Substitutions in an antibody Fv modelled against a Bacillota phosphotransferase

The target is phosphoenolpyruvate–glycerone phosphotransferase from Bacillota, possibly a single domain of it: MSTGILIVSHSEKLAQGLVELVSEMGNENVIIREAGGTSDGRLGTDAVRIQEALESSDFENCKSILIYCDLGSSIISSEMAIEMIDDDDLTEKIHLVDCPLVEGAFTGVVQASVTDDVDEIINVSKQARDMHKGDDA

The starting design is an antibody Fv: VH: EVQLVESGGGLVQPGGSLRLSCAASGFTFSLYAMHWVRQAPGKGLEWVAAIDPSDGDTYYADSVKGRFTISADTSKNTAYLQMNSLRAEDTAVYYCSRDEAKIALDVWGQGTLVTVSS VL: DIQMTQSPSSLSASVGDRVTITCRASQDSVKVVAWYQQKPGKAPKLLIYSNRRLHSGVPSRFSGSRSGTDFTLTISSLQPEDFATYYCQQQWDYPVTFGQGTKVEIK

In silico complex, binder last:
């Protein structure tokens, strides 16, 4: 079963760049899409754009769909988008992952390439919070 | 800390004008929509107006449309409500509030009282 | 315009009681609501956004749900600090509208 990955950010360009980055680590088992920025290309978030991405046929056969967010409004808009979905079977598949965007999405895609166990994927993404970026002098 | 502080309320005669200010601090002002909500004495909450800082679009309740103007100055982190042609039924405590992603009003000021009376 | 109709308009309850407040949207286009608590002389305070998401610092005894156009706020075990007026609010369509409020009083 495939795992869906949705990148949500205030910046469409940031979301697109992260999709490019993590797609190098993915395979046919991982479907990666973005819903960054507003529908008119501005900075911000758009719950309808996120809802449409979650409901797209691209994720139709996914066992799970994982949402990765950067800032407060991307989290809030993602939560609203989930509530706007009337299909209970779809909403049960959706998980908003509490992790840093770049590191969590990267490690999540790597793990999703080798397993469809959503708890394992989420746990790996959450561990990214503990990654050190240099010497803690 | 995140704060909203209203000012500019007071006593005004019917047909008069008043300008309310909402000074914001502790957050990135341009990322939030700003709202005015009023509450007449002993009554419930009534939404008045909103401004979306991303495009500058404004929205008004029918009861105030044409008389009130919401605006924002991002350089001063301040939202305003210009109230013209005031009527007795505009008497209320006026709250400003912020709204991330147009979902909920998560921070409110303490309110400023506007009394419209002869 | 979208009307939000709360019921009951008031209720009396004891500490420890389960309290349920319902808000009905006049249109099925409304998918999400927020819930606010207001105590006398104070500004409203956000409790729940997007139907069931607790705002930061809100106790877990508060919960929310949606069934069609009916939105529900539940307090599982009422505490002394929960005696207040509660409002639901939709923001799907302008103008933004609030329910008329539900006053929860000590019995």
């Amino acid at each position: 079963m495939s795992t869906g990955i949705l990148i949500v950010s205030h910046s469409e360009k940031l979301a697109q760049g992260l999709v490019e980055l993590v797609s190098e680590m993915g395979n046919e088992n991982v479907i990666i899409r973005e819903a960054g920025g507003t529908s008119d290309g501005r900075l911000g978030t758009d719950a309808v754009r996120i809802q449409e991405a979650l409901e797209s046929s691209d994720f139709e056969n996914c066992k799970s769909i994982l949402i990765y967010c950067d800032l407060g409004s991307s989290i809030i808009s993602s939560e609203m988008a989930i509530e706007m979905i009337d299909d209970d079977d779809l909403t049960e598949k959706i998980h908003l992952v509490d992790c840093p965007l770049v590191e969590g999405a990267f490690t999540g895609v790597v793990q999703a390439s080798v397993t469809d166990d959503v708890d394992e994927i989420i746990n790996v993404s959450k561990q990214a919070r503990d990654m050190h970026k240099g010497d803690d002098a | 800390e995140v704060q909203l502080v209203e000012s500019g309320g007071g006593l005004v005669q019917p047909g008069g004008s008043l300008r309310l200010s909402c000074a914001a601090s502790g957050f990135t002002f341009s990322l939030y929509a700003m709202h005015w909500v009023r509450q007449a004495p002993g009554k419930g909450l009534e939404w008045v107006a909103a401004i979306d800082p991303s495009d500058g679009d404004t929205y008004y309740a029918d009861s105030v449309k044409g008389r009130f103007t919401i605006s924002a100055d991002t350089s001063k982190n301040t939202a305003y409500l210009q109230m013209n042609s005031l009527r007795a039924e505009d008497t209320a405590v006026y709250y400003c509030s912020r709204d991330e992603a147009k979902i909920a009003l998560d921070v409110w000021g303490q309110g400023t009282l506007v009394t419209v009376s002869s | 315009d979208i009307q939000m109709t709360q019921s009951p308009s008031s209720l009396s309850a004891s500490v420890g009681d389960r309290v349920t407040i319902t808000c009905r949207a006049s249109q099925d286009s409304v998918k999400v609501v927020a819930w606010y608590q207001q105590k006398p002389g104070k500004a409203p305070k956000l409790l729940i956004y997007s139907n069931r998401r607790l705002h930061s610092g809100v106790p877990s005894r508060f919960s929310g749900s949606r069934s069609g156009t009916d939105f529900t706020l539940t307090i599982s075990s009422l505490q002394p600090e929960d005696f207040a007026t509660y409002y639901c609010q939709q923001q799907w369509d302008y103008p933004v509208t609030f329910g008329q409020g539900t006053k929860v009083e000590i019995k």

Every structure here, and every gain, loss or tie, is computed rather than measured. Numbering is sequential along each chain. Binder residues are marked heavy or light, and unmarked residues belong to the target.

The Fv sits on a helical stretch of the target and nearby loops. In CDR-H3, heavy E100 hydrogen-bonds to the S73 backbone, heavy A101 rests on I76, and heavy I103 lies against I76 and M80. Heavy S54 makes a backbone hydrogen bond to R42. Light K31, light V32 and light W92 together cover M80 and M84. Along an acidic strip, light Y49 hydrogen-bonds to E79, light R52 and light R53 form salt bridges with E83, and light K31 and light R66 pair with D86.

The binder bearing heavy K102E is predicted to underperform the starting design. The lysine, in CDR-H3, has no stable contact with the target, and the glutamate variant cannot be placed with confidence, so contacts do not explain the loss.

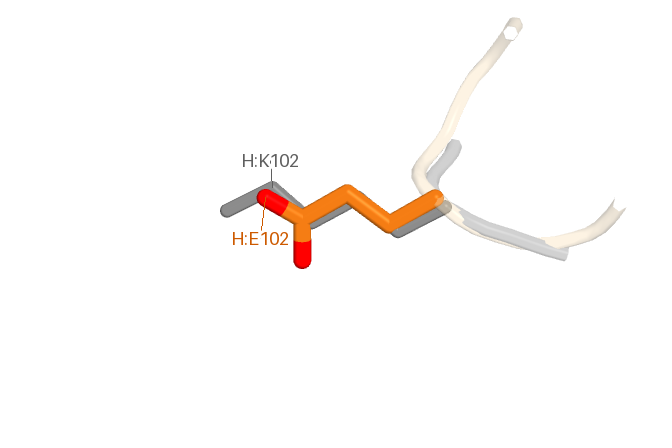
Heavy K102E, with no target residue near enough to draw; close-ups show the old side chain in gray, the new in orange and target residues in blue. Throughout, dashed lines are the polar contacts of just the one model drawn; a bond that most other predictions lack is treated as absent in the text.

Predicted binding deteriorates after light R52K. This CDR-L2 arginine lies against E83 and forms a salt bridge with it, while the lysine variant has no reliable placement. Lysine keeps the charge, so arginine's reach or its broad guanidinium group may matter.

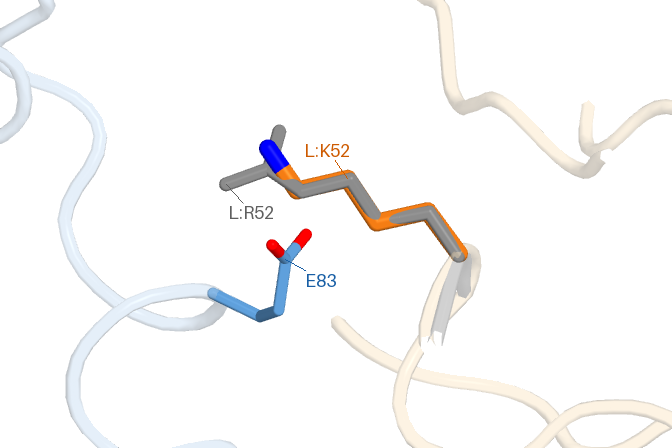
Light R52K beside target E83.

Honestly, the light R52H variant looks like a step backward in the model. Its binding mode is uncertain. Histidine is shorter and mostly uncharged at neutral pH, probably a poor replacement in the E83 salt bridge.

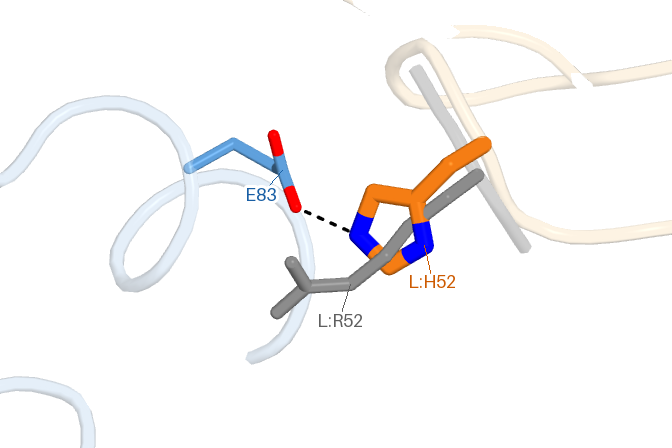
Light R52H with target E83.

If you make light S50D, predicted binding goes down. The CDR-L2 serine only grazes M80 and E83, and the aspartate variant does not settle convincingly on the target. A carboxylate so near the acidic strip is plausibly repelled.

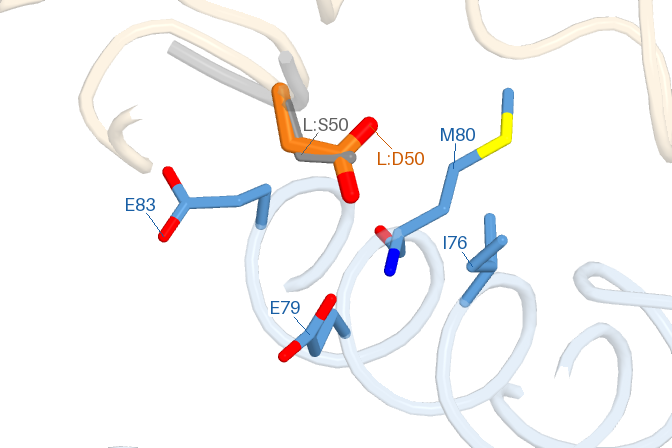
Light S50D among target I76, E79, M80 and E83.

The binder bearing heavy D55E is predicted to perform like the starting design. The CDR-H2 aspartate hardly reaches R42, whereas the longer glutamate lies against it and forms a salt bridge. An exposed ion pair may gain little over contact with water. The substitution is not kept.

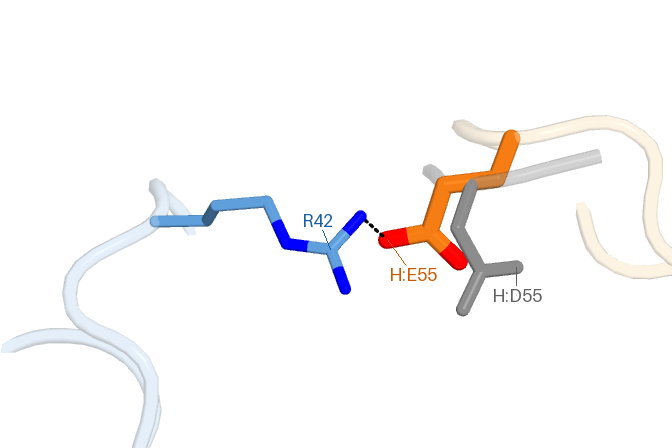
Heavy D55E next to target R42.

Computed binding weakens after light R52W. No dependable arrangement replaces arginine's contact with E83. Tryptophan offers plenty of surface, but has no charge to complement the carboxylate.

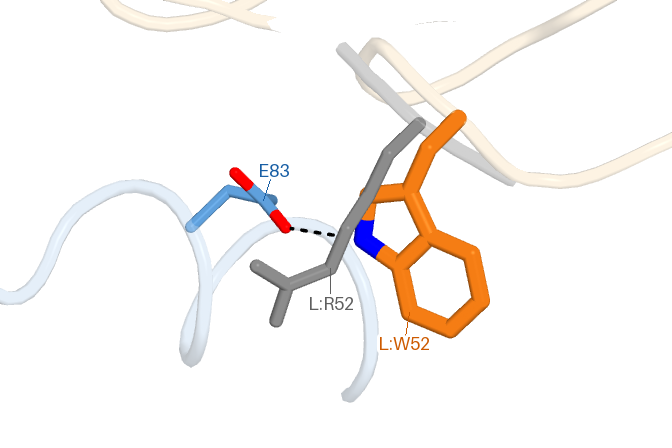
Light R52W near target E83.

The light R52N variant also looks like a step backward in the prediction, again with no trustworthy placement. Asparagine can donate hydrogen bonds but is short and neutral. Taken together, the replacements suggest that E83 is best met by arginine's combination of length, shape and charge.

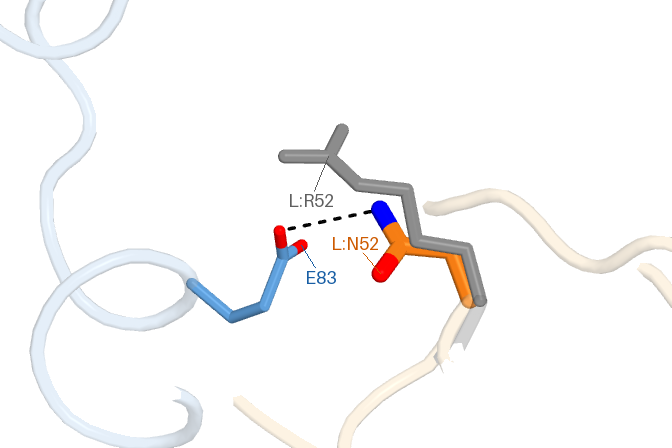
Light R52N and target E83.

With heavy A101S, predicted binding stays put. Alanine rests on I76, while serine only brushes T45 and S77. The small nonpolar contact appears dispensable, and the hydroxyl finds no firm partner. The starting design remains the working design.

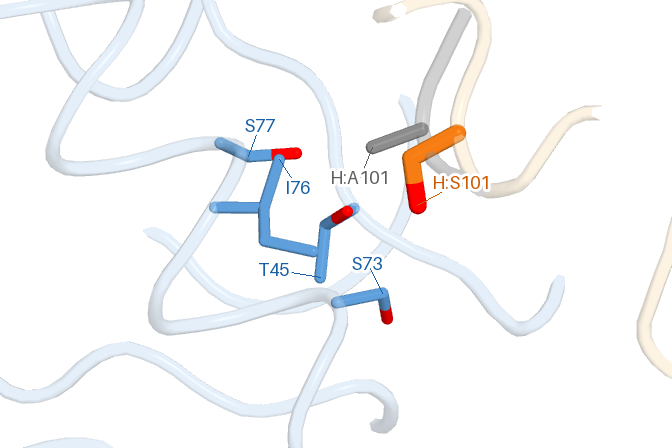
Heavy A101S among target T45, S73, I76 and S77.

The binder bearing heavy D55Y is predicted to outperform the working design. Where aspartate scarcely meets R42, tyrosine lies against it and hydrogen-bonds to the L43 backbone, although light V32 loses contact with E83. An aromatic ring suits an arginine neighbour, and the hydroxyl may help anchor the target loop. Heavy Y55 is carried forward.

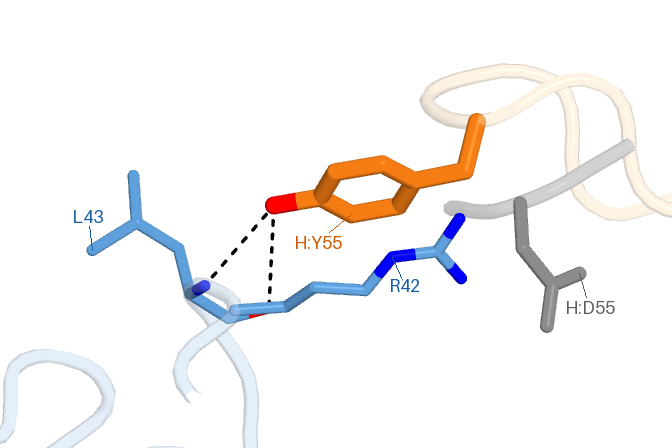
Heavy D55Y with target R42 and L43.

Modelled binding improves after heavy A104V. Alanine makes no lasting contact, while the larger valine reaches the hydrophobic I76. Other CDR-H3 contacts change too: heavy K102 now hydrogen-bonds to the T45 backbone and lies against M80, and heavy I103 leaves I76 and M80. Light W92 loses a contact with V48. The gain may come from a repositioned loop as much as from valine's own contact. Heavy V104 joins the working design.

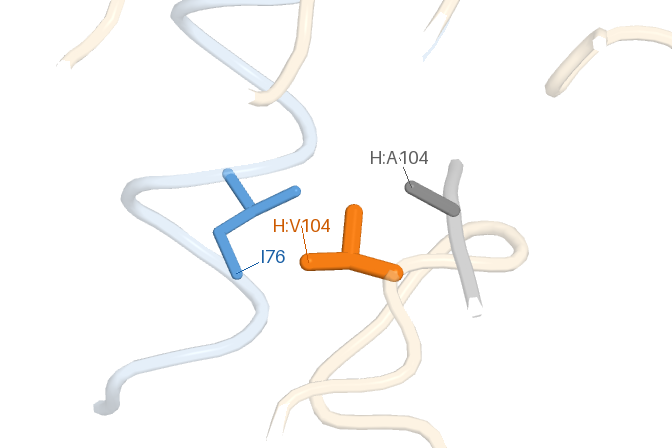
Heavy A104V beside target I76.

The light Y49R variant looks like an improvement in the model. This framework tyrosine lies against I76 and E79 and hydrogen-bonds to E79. Arginine keeps the I76 contact and forms a salt bridge with E79, a natural match for the acidic strip and a likely source of the gain. Light S50 gains a hydrogen bond to E79 and light R66 one to the E83 backbone, while light R53 loses its E83 salt bridge. Light R49 is kept.

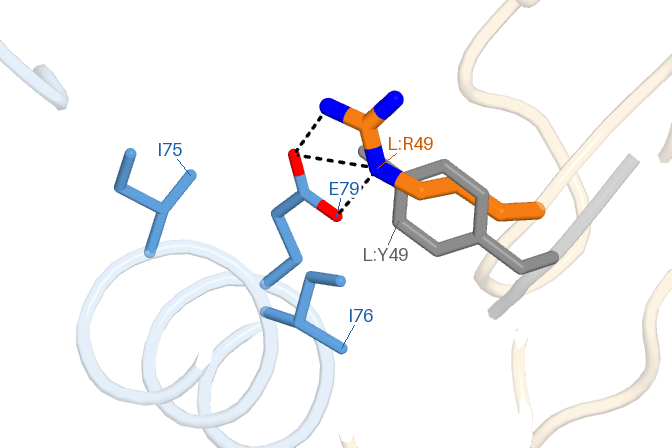
Light Y49R with target I75, I76 and E79.

If you make the reversion heavy Y55D, predicted binding stays about level. Tyrosine's contacts with R42 and L43 disappear, and aspartate makes no stable replacement. The contacts do not explain the tie, which casts doubt on how much tyrosine contributes in this background. The working design retains heavy Y55.

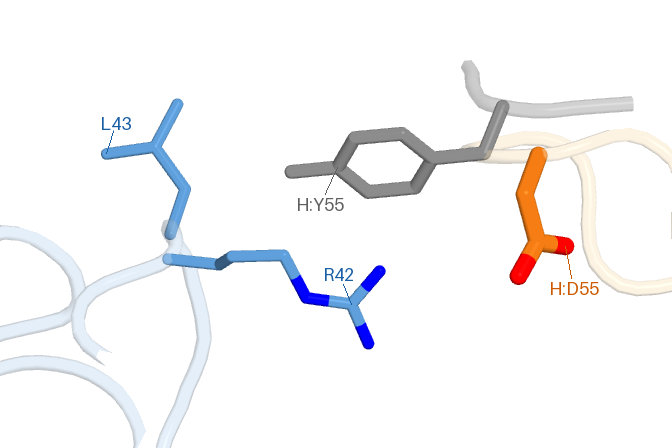
Heavy Y55D near target R42 and L43.

The binder bearing heavy K102E, now made on the working design, is predicted to outperform it. Lysine here hydrogen-bonds to the T45 backbone and lies against I76 and M80. Glutamate keeps those nonpolar contacts, adds contact with S77, and hydrogen-bonds to S77 and the A47 backbone. Heavy E100 settles against G72 and S73 and bonds to the S73 backbone, while it, heavy V104 and light R49 all leave I76.

The same substitution fared worse in the starting design, where this position had no stable contact. Heavy A104V may have prepared the site by shifting the loop, but no variant separates that from the other retained changes. Heavy E102 is carried forward.

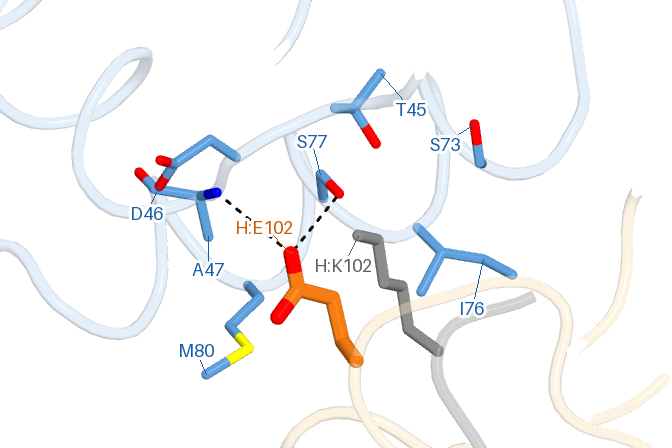
Heavy K102E among target T45, D46, A47, S73, I76, S77 and M80.

Predicted binding deteriorates sharply after heavy E102I. Isoleucine still lies against I76, S77 and M80 but cannot make glutamate's hydrogen bonds, and heavy E100 loses its hold on G72 and S73. New contacts from light R49 to I76 and light N51 to E83 do not compensate. Nonpolar contact alone seems insufficient here, and the working design stands.

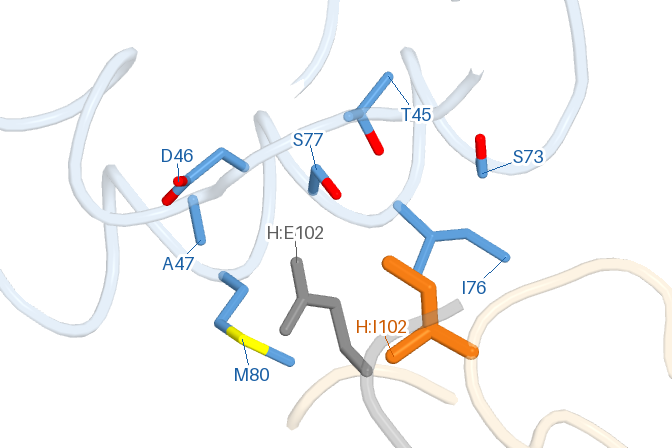
Heavy E102I surrounded by target T45, D46, A47, S73, I76, S77 and M80.

The light S50K variant looks like a large step backward in the prediction. Serine sits at the edge of contact with I76, E79, M80 and E83. Lysine lies against M80 without forming a salt bridge, and heavy E100 regains I76. A long cation may crowd this spot among the light chain's arginines. Since aspartate also fared worse, a small neutral residue seems the better fit, and serine stays.

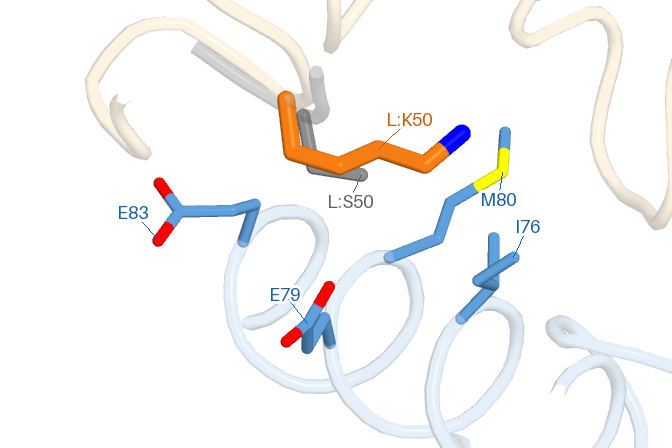
Light S50K with target I76, E79, M80 and E83.

The best design overall carries heavy D55Y/K102E/A104V and light Y49R. It is predicted to bind far better than the start, with a confidently modelled interface: VH: EVQLVESGGGLVQPGGSLRLSCAASGFTFSLYAMHWVRQAPGKGLEWVAAIDPSYGDTYYADSVKGRFTISADTSKNTAYLQMNSLRAEDTAVYYCSRDEAEIVLDVWGQGTLVTVSS VL: DIQMTQSPSSLSASVGDRVTITCRASQDSVKVVAWYQQKPGKAPKLLIRSNRRLHSGVPSRFSGSRSGTDFTLTISSLQPEDFATYYCQQQWDYPVTFGQGTKVEIK

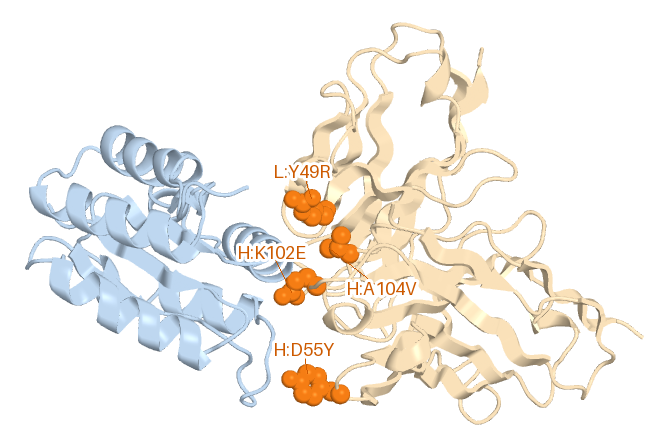
The final complex, with the target in pale blue, the binder in pale orange and side chains that differ from the start as orange spheres.

For this target, the predictions favor basic side chains along the acidic strip: light R49 at E79, light R52 and light R53 at E83, and light K31 and light R66 at D86. Light V32 and light W92 provide nonpolar cover for the methionines, though neither was varied. In CDR-H3, they favor heavy E100 at S73 and, in the improved background, glutamate at heavy 102, which lies against I76 and M80 while hydrogen-bonding to A47 and S77. Valine is favored at heavy 104 even though its direct contact does not persist, and heavy 101 accepts alanine or serine. At R42, heavy D57 supplies a salt bridge and heavy Y55 an aromatic contact of less certain value. The predictions argue against replacing light R52, even with lysine, against either charge at light 50, and against a purely hydrophobic side chain at heavy 102.